The target is a transcription activator GCR1-like domain-containing protein from Mucorales.

Target sequence: MSRSLISVTDVWREYSVGLAGKPSIKSMEEQYGADWGKVDNRTESRFFTRRLPLYKKIESLSNERGISCEEAAQFLEFRRVSDKLSINQMCKLVADNQI

Starting antibody Fv, numbered sequentially along each chain: VH: EVKLEESGGGLVQPGGSMKLSCAASGFAFSLLSLDWVRQSPEKGLEWVAEIVKIYGEEAIHYAESVKGRFTVSRDDSKSSVYLQMNSLRAEDTGIYYCSGNYGDYWGQGTLVTVSA VL: QVVLTQSPGIMSASPGEKVTITCSASSSVKAFYWFQQKPGTSPKLWIYSASKLASGVPARFRGSGSGTSYSLTISRMEAEDAATYYCQQRYGGLTTFGGGTKLEIK

Here is the predicted structure of the unmutated complex.
């Protein structure tokens, strides 16, 4: 997983399609389960767990507003930039049901 | 805080042309999805068009009643969206609103009157 | 194209009365919205996802429905609720509104 992504739309693209020729995070989760990293890759598992609320929020917003997941990610990116939030801050607010 | 302001309305004869502007103030205009919605006493609210930007690429959709006559465009350097209206008809008369992020933001509207 | 039919077109209610406004769709819709508009002002998003209240909407409002049948209910009418209410659906980049319901206070 990339630590350098700063936009919700890039985070969604990594999850849903994959970036730079790498497989999507979604497909890795589906093929190998929650432990798709190495046994000693505890940092990667924590990083995925932190972002999971954001992935789920994009999917729920897509259904709630009748828009694509890409449009939902764009909507949340607008909110992130407008509120001057990092991706990590956004993930925490979403996890706490504050967004 | 996003604020939207429409301008460019007025009186025009049938068959004429007019260009409306929607100016946004606030942050992150390039991420804002926008709709044009019009209102008349006869029809109430009527959706006209949308423009959204996905991964830097514009996606534009039109209501069937305006397709081929109206063109939406945006200029991010001016934080503005435009509606070019050609071959205007009496039924195009109404108040034209721009609306942002799927109805979260609305301008105050600009009146377009198409009359001989 | 999905046609939304609102009922009634106009109604009045006394303070404290329960109000129900309906909207039917010609076919199943994916996302369903309600907008409130007062005279001389722009529309406001009121309800989204059929039942979720927009920010600042009083708890006396409720949205419900699925498929082709939707309603907006005010549990106890207040004078400030007098307005025109529009239903809207959004499907595949195409959007349509209902004809509106003008709600007046007695």

All structures and effects on binding described here are computed predictions, not measurements.

Round 1. With the starting design as the reference, what is the likely effect of light-chain Y33→D?

Prediction: Likely no real change, so the reference stays. The tyrosine rests against target R65 and hydrogen-bonds to its backbone, while aspartate makes no lasting contact. Those interactions appear dispensable here.

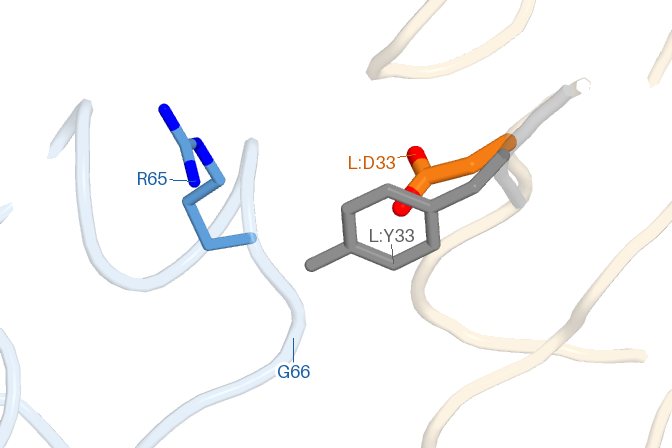
Light-chain Y33→D beside target R65 and G66, with the old side chain gray, the new one orange and target residues blue. Throughout, dashed lines are the polar contacts of just the one model drawn; the description keeps to bonds found in a majority of the models.

Round 2. Heavy-chain F27→Y, Y102→S and Y105→R: good or bad for binding?

Prediction: Bad; modelled binding drops. In the reference, heavy-chain F27 touches target V81, and heavy-chain Y105 touches target F78. Heavy-chain Y102 lies against target I67 and F75 and hydrogen-bonds to E71. The variant cannot be placed reliably, perhaps because it loses two aromatic rings from a hydrophobic surface.

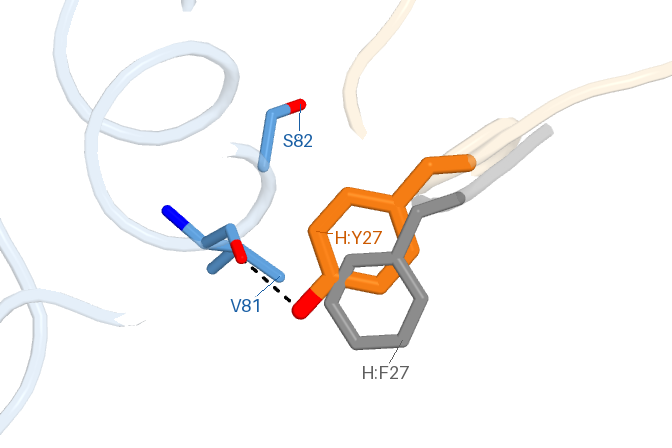
Heavy-chain F27→Y beside target V81 and S82.

Round 3. Does heavy-chain K53→L with light-chain K30→Y and S49→N leave binding better or worse?

Prediction: Worse. The original heavy-chain and light-chain lysines only graze target Q74 and N63, respectively, while light-chain S49 sits against target E64. The variant's position is uncertain, and these modest contacts do not single out a cause.

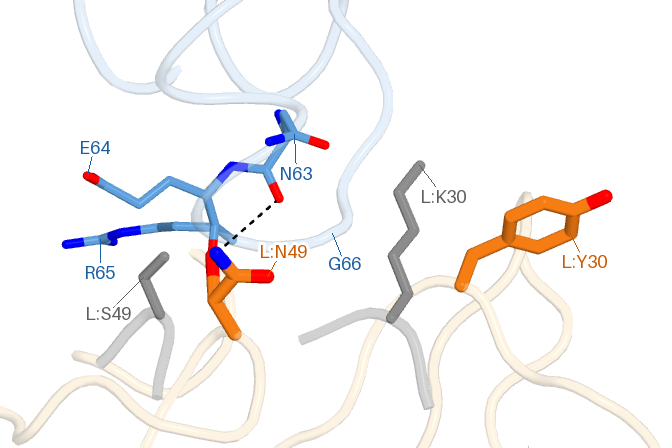
Light-chain S49→N and K30→Y beside target N63, E64, R65 and G66.

Round 4. Is the variant with heavy-chain V52→F and I54→L plus light-chain Y48→W an improvement over the reference?

Prediction: Yes, a large one, and it becomes the reference. In CDR-H2, phenylalanine presses against target E71, which valine only brushed, and leucine keeps isoleucine's contacts with target E70 and E71. The framework tryptophan turns glancing contacts with target E64 and R65 into close packing. Heavy-chain F27 also gains target S82. Larger rings may better cover the carbon portions of these charged side chains, though no replacement is tested alone.

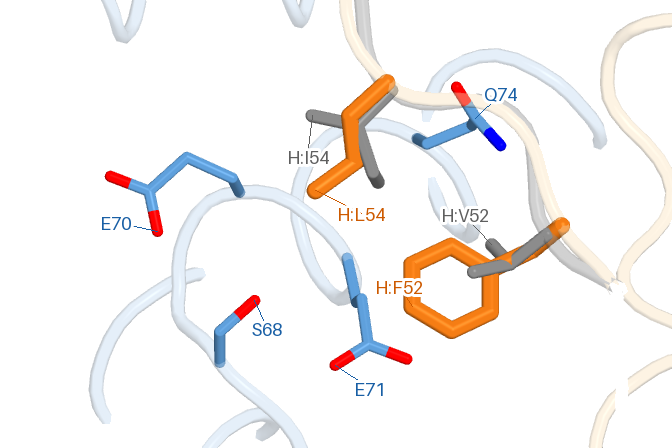
Heavy-chain I54→L and V52→F beside target S68, E70, E71 and Q74.

Round 5. What is the verdict on heavy-chain N101→R?

Prediction: Strongly detrimental. This CDR-H3 asparagine nestles against target F75, and with arginine no dependable binding arrangement emerges. A long, charged side chain probably fits poorly beside that ring.

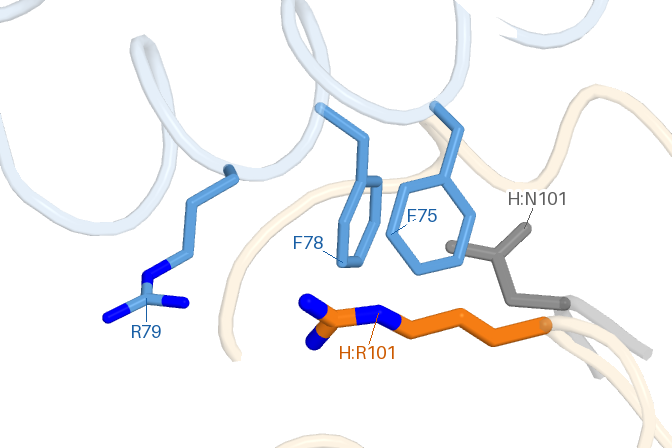
Heavy-chain N101→R, overlaid on the earlier design's pose, beside target F75, F78 and R79.

Round 6. Is it correct to say that heavy-chain S33→L with light-chain R90→Y outperforms the reference?

Prediction: No, it falls far short. The CDR-H1 serine has no consistent target contact, whereas the CDR-L3 arginine lies against target G66. The variant has no clear placement, and either crowding by leucine or loss of the arginine could be responsible.

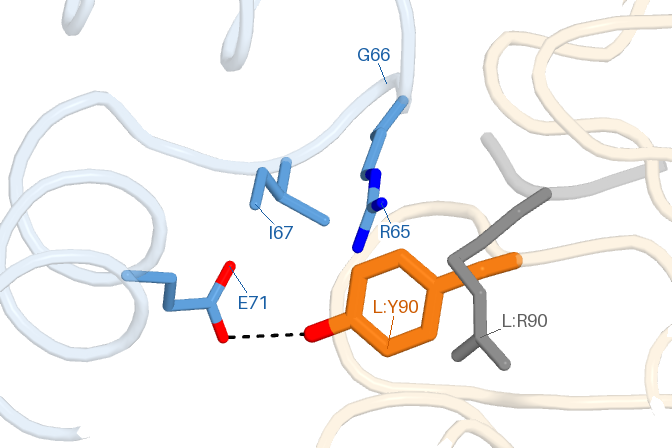
Light-chain R90→Y beside target R65, G66, I67 and E71.

Round 7. What is the likely effect of light-chain A31→Y and W48→H?

Prediction: Likely a large loss in binding. Both original residues touch target R65, and the tryptophan also covers target E64. The new contacts cannot be assigned, but tyrosine may overfill the alanine's space in CDR-L1, and histidine offers less packing surface than tryptophan.

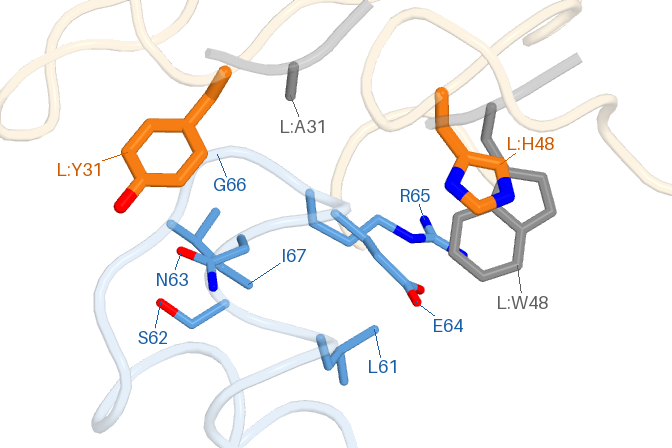
Light-chain A31→Y and W48→H beside the target stretch from L61 to I67.

Round 8. Heavy-chain N101→D and D104→E: good or bad for binding?

Prediction: Bad; expected binding drops sharply. In the reference, the asparagine meets target F75 and the aspartate forms a salt bridge with target R65. The variant finds no convincing position. Although both replacements look conservative, one may put a charge against a hydrophobic ring, and the other may upset the bridge's geometry.

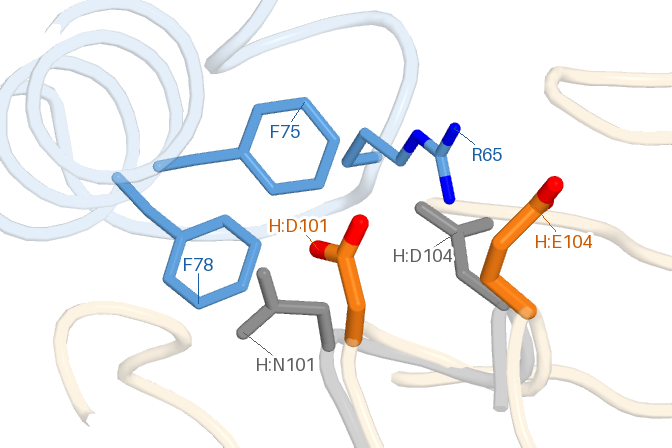
Heavy-chain N101→D and D104→E, overlaid on the earlier design's pose, beside target R65, F75 and F78.

Round 9. Does heavy-chain L32→I with light-chain K30→E and G93→A leave binding better or worse?

Prediction: Much worse. Beforehand, the CDR-H1 leucine contacts target F78, the CDR-L1 lysine lies along target N63 and G66, and the CDR-L3 glycine skims G66. Afterward, the complex is poorly defined. Altered branching, charge reversal and reduced loop flexibility are all possible causes.

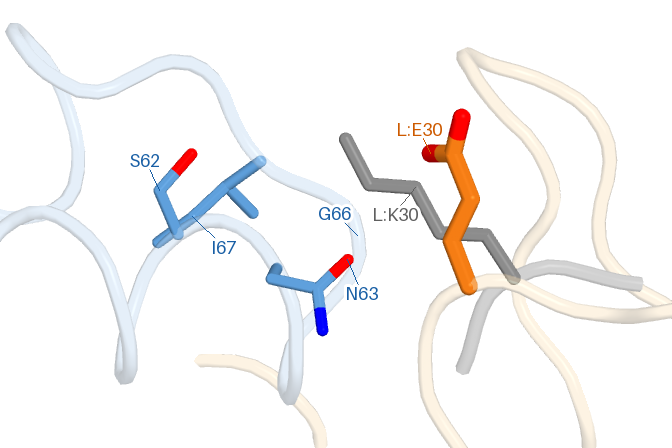
Light-chain K30→E beside target S62, N63, G66 and I67.

Round 10. Is heavy-chain N101→L with light-chain A31→T an improvement over the reference?

Prediction: No, it is a big step backward. The asparagine touches target F75 and the alanine touches target R65, but neither replacement can be located with confidence. Leucine might seem a natural partner for phenylalanine, yet shape may matter more than hydrophobicity here. Threonine could equally be the problem.

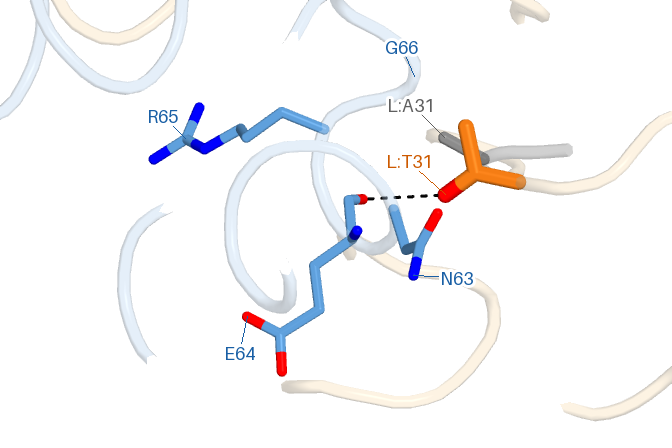
Light-chain A31→T beside target N63, E64, R65 and G66.

Round 11. What is the verdict on heavy-chain S33→A?

Prediction: Neutral, so the round 4 design remains the reference. Neither side chain holds a contact with the target, which suggests that the serine hydroxyl contributes little.

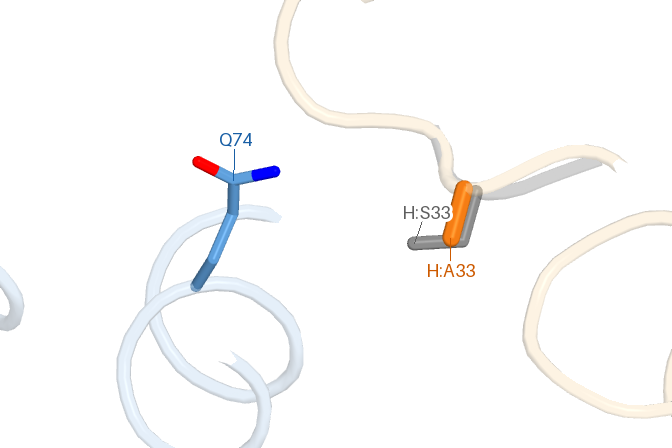
Heavy-chain S33→A near target Q74.

Round 12. Is it correct to say that heavy-chain A28→P with F52→V outperforms the reference?

Prediction: Yes, and both replacements carry forward. In CDR-H1, alanine's contact with target F78 gives way to proline's with target V81. The restored valine maintains contact with target E71, against which heavy-chain Y102 now packs too. Proline may steady its loop, though its effect is not isolated. The phenylalanine from round 4 appears unnecessary in this setting.

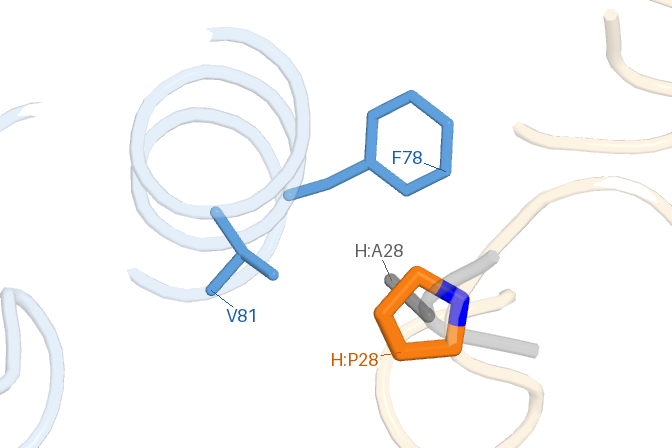
Heavy-chain A28→P beside target F78 and V81.

Round 13. What is the likely effect of heavy-chain D104→Y with light-chain W48→S?

Prediction: Likely a severe loss in binding. The aspartate pairs with the charge of target R65, while the tryptophan covers target E64 and R65. No trustworthy arrangement emerges for the variant. Tyrosine cannot form that salt bridge and serine offers little surface, so target R65 plausibly loses two partners at once.

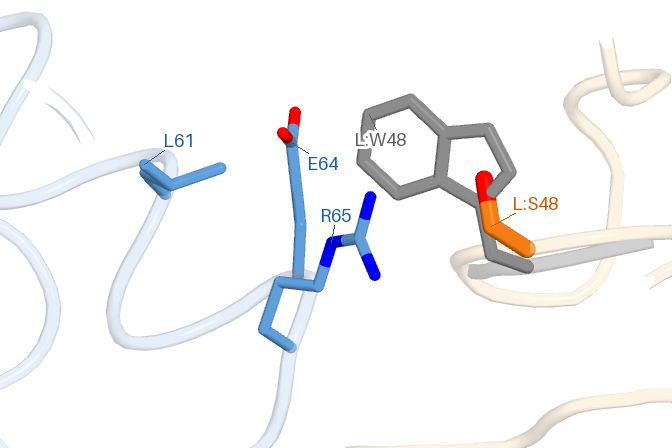
Light-chain W48→S, overlaid on the earlier design's pose, beside target L61, E64 and R65.

Round 14. Heavy-chain E58→L: good or bad for binding?

Prediction: Good; computed binding improves, and this becomes the reference. Neither residue at this CDR-H2 position consistently touches the target. Elsewhere, heavy-chain F27 gains contact with target V81, and light-chain K30 with target N63. The effect may be indirect, as local contacts do not explain it.

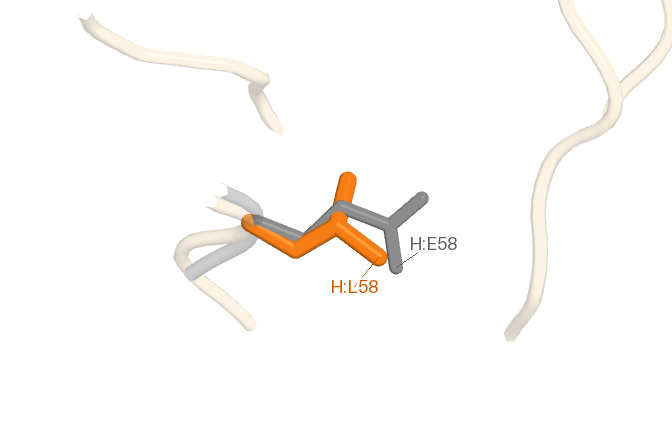
Heavy-chain E58→L, with no target residue close enough to draw.

Round 15. Does light-chain K30→R leave binding better or worse?

Prediction: Neither; it looks about equal, and the lysine stays. Arginine keeps the positive charge and trades packing against target N63 and G66 for a hydrogen bond to N63. Light-chain W48 gains contact with target E64, while heavy-chain F27 loses target V81. These shifts may cancel out.

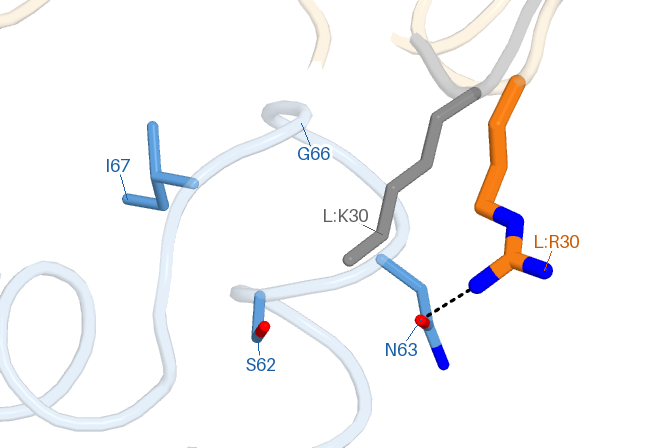
Light-chain K30→R beside target S62, N63, G66 and I67.

Round 16. Is heavy-chain P28→G with L58→D an improvement over the reference?

Prediction: No, it is on par and is not carried forward. Proline by now only brushes target V81, and glycine just grazes target F78. Neither leucine nor aspartate holds a target contact. Since an acidic residue is tolerated here, charge removal alone is a doubtful explanation for round 14, and proline's rigidity does not seem essential.

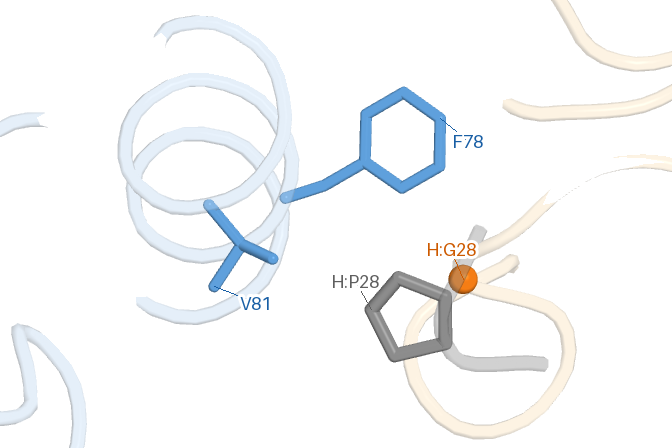
Heavy-chain P28→G beside target F78 and V81.

The best design overall comes from round 14 and carries heavy-chain A28→P, I54→L and E58→L with light-chain Y48→W. It is predicted to bind far better than the start, with moderate confidence in its interface.

Final sequence: VH: EVKLEESGGGLVQPGGSMKLSCAASGFPFSLLSLDWVRQSPEKGLEWVAEIVKLYGELAIHYAESVKGRFTVSRDDSKSSVYLQMNSLRAEDTGIYYCSGNYGDYWGQGTLVTVSA VL: QVVLTQSPGIMSASPGEKVTITCSASSSVKAFYWFQQKPGTSPKLWIWSASKLASGVPARFRGSGSGTSYSLTISRMEAEDAATYYCQQRYGGLTTFGGGTKLEIK

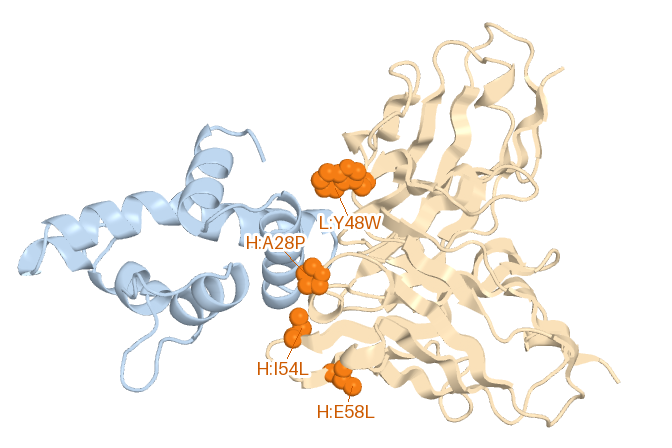
The final complex, with the target pale blue, the binder pale orange and side chains that differ from the start as orange spheres.

The predictions favor hydrophobic and aromatic cover for the target's helical F75, F78 and V81, supplied by heavy-chain V2, F27, L31, Y102 and Y105, with compact, neutral heavy-chain N101 beside target F75. Heavy-chain V52, L54 and Y55 cover the area around target E70 and E71. Around target R65, the preferred combination is a short acid at heavy-chain D104, a broad ring at light-chain W48 and a small residue at light-chain A31, although the evidence comes from grouped replacements.

Heavy-chain positions 28 and 58 and light-chain position 33 appear more forgiving. The predictions argue most directly against arginine at heavy-chain 101, and also against combinations that strip aromatic rings from CDR-H3 or disturb the salt bridge and packing at target R65.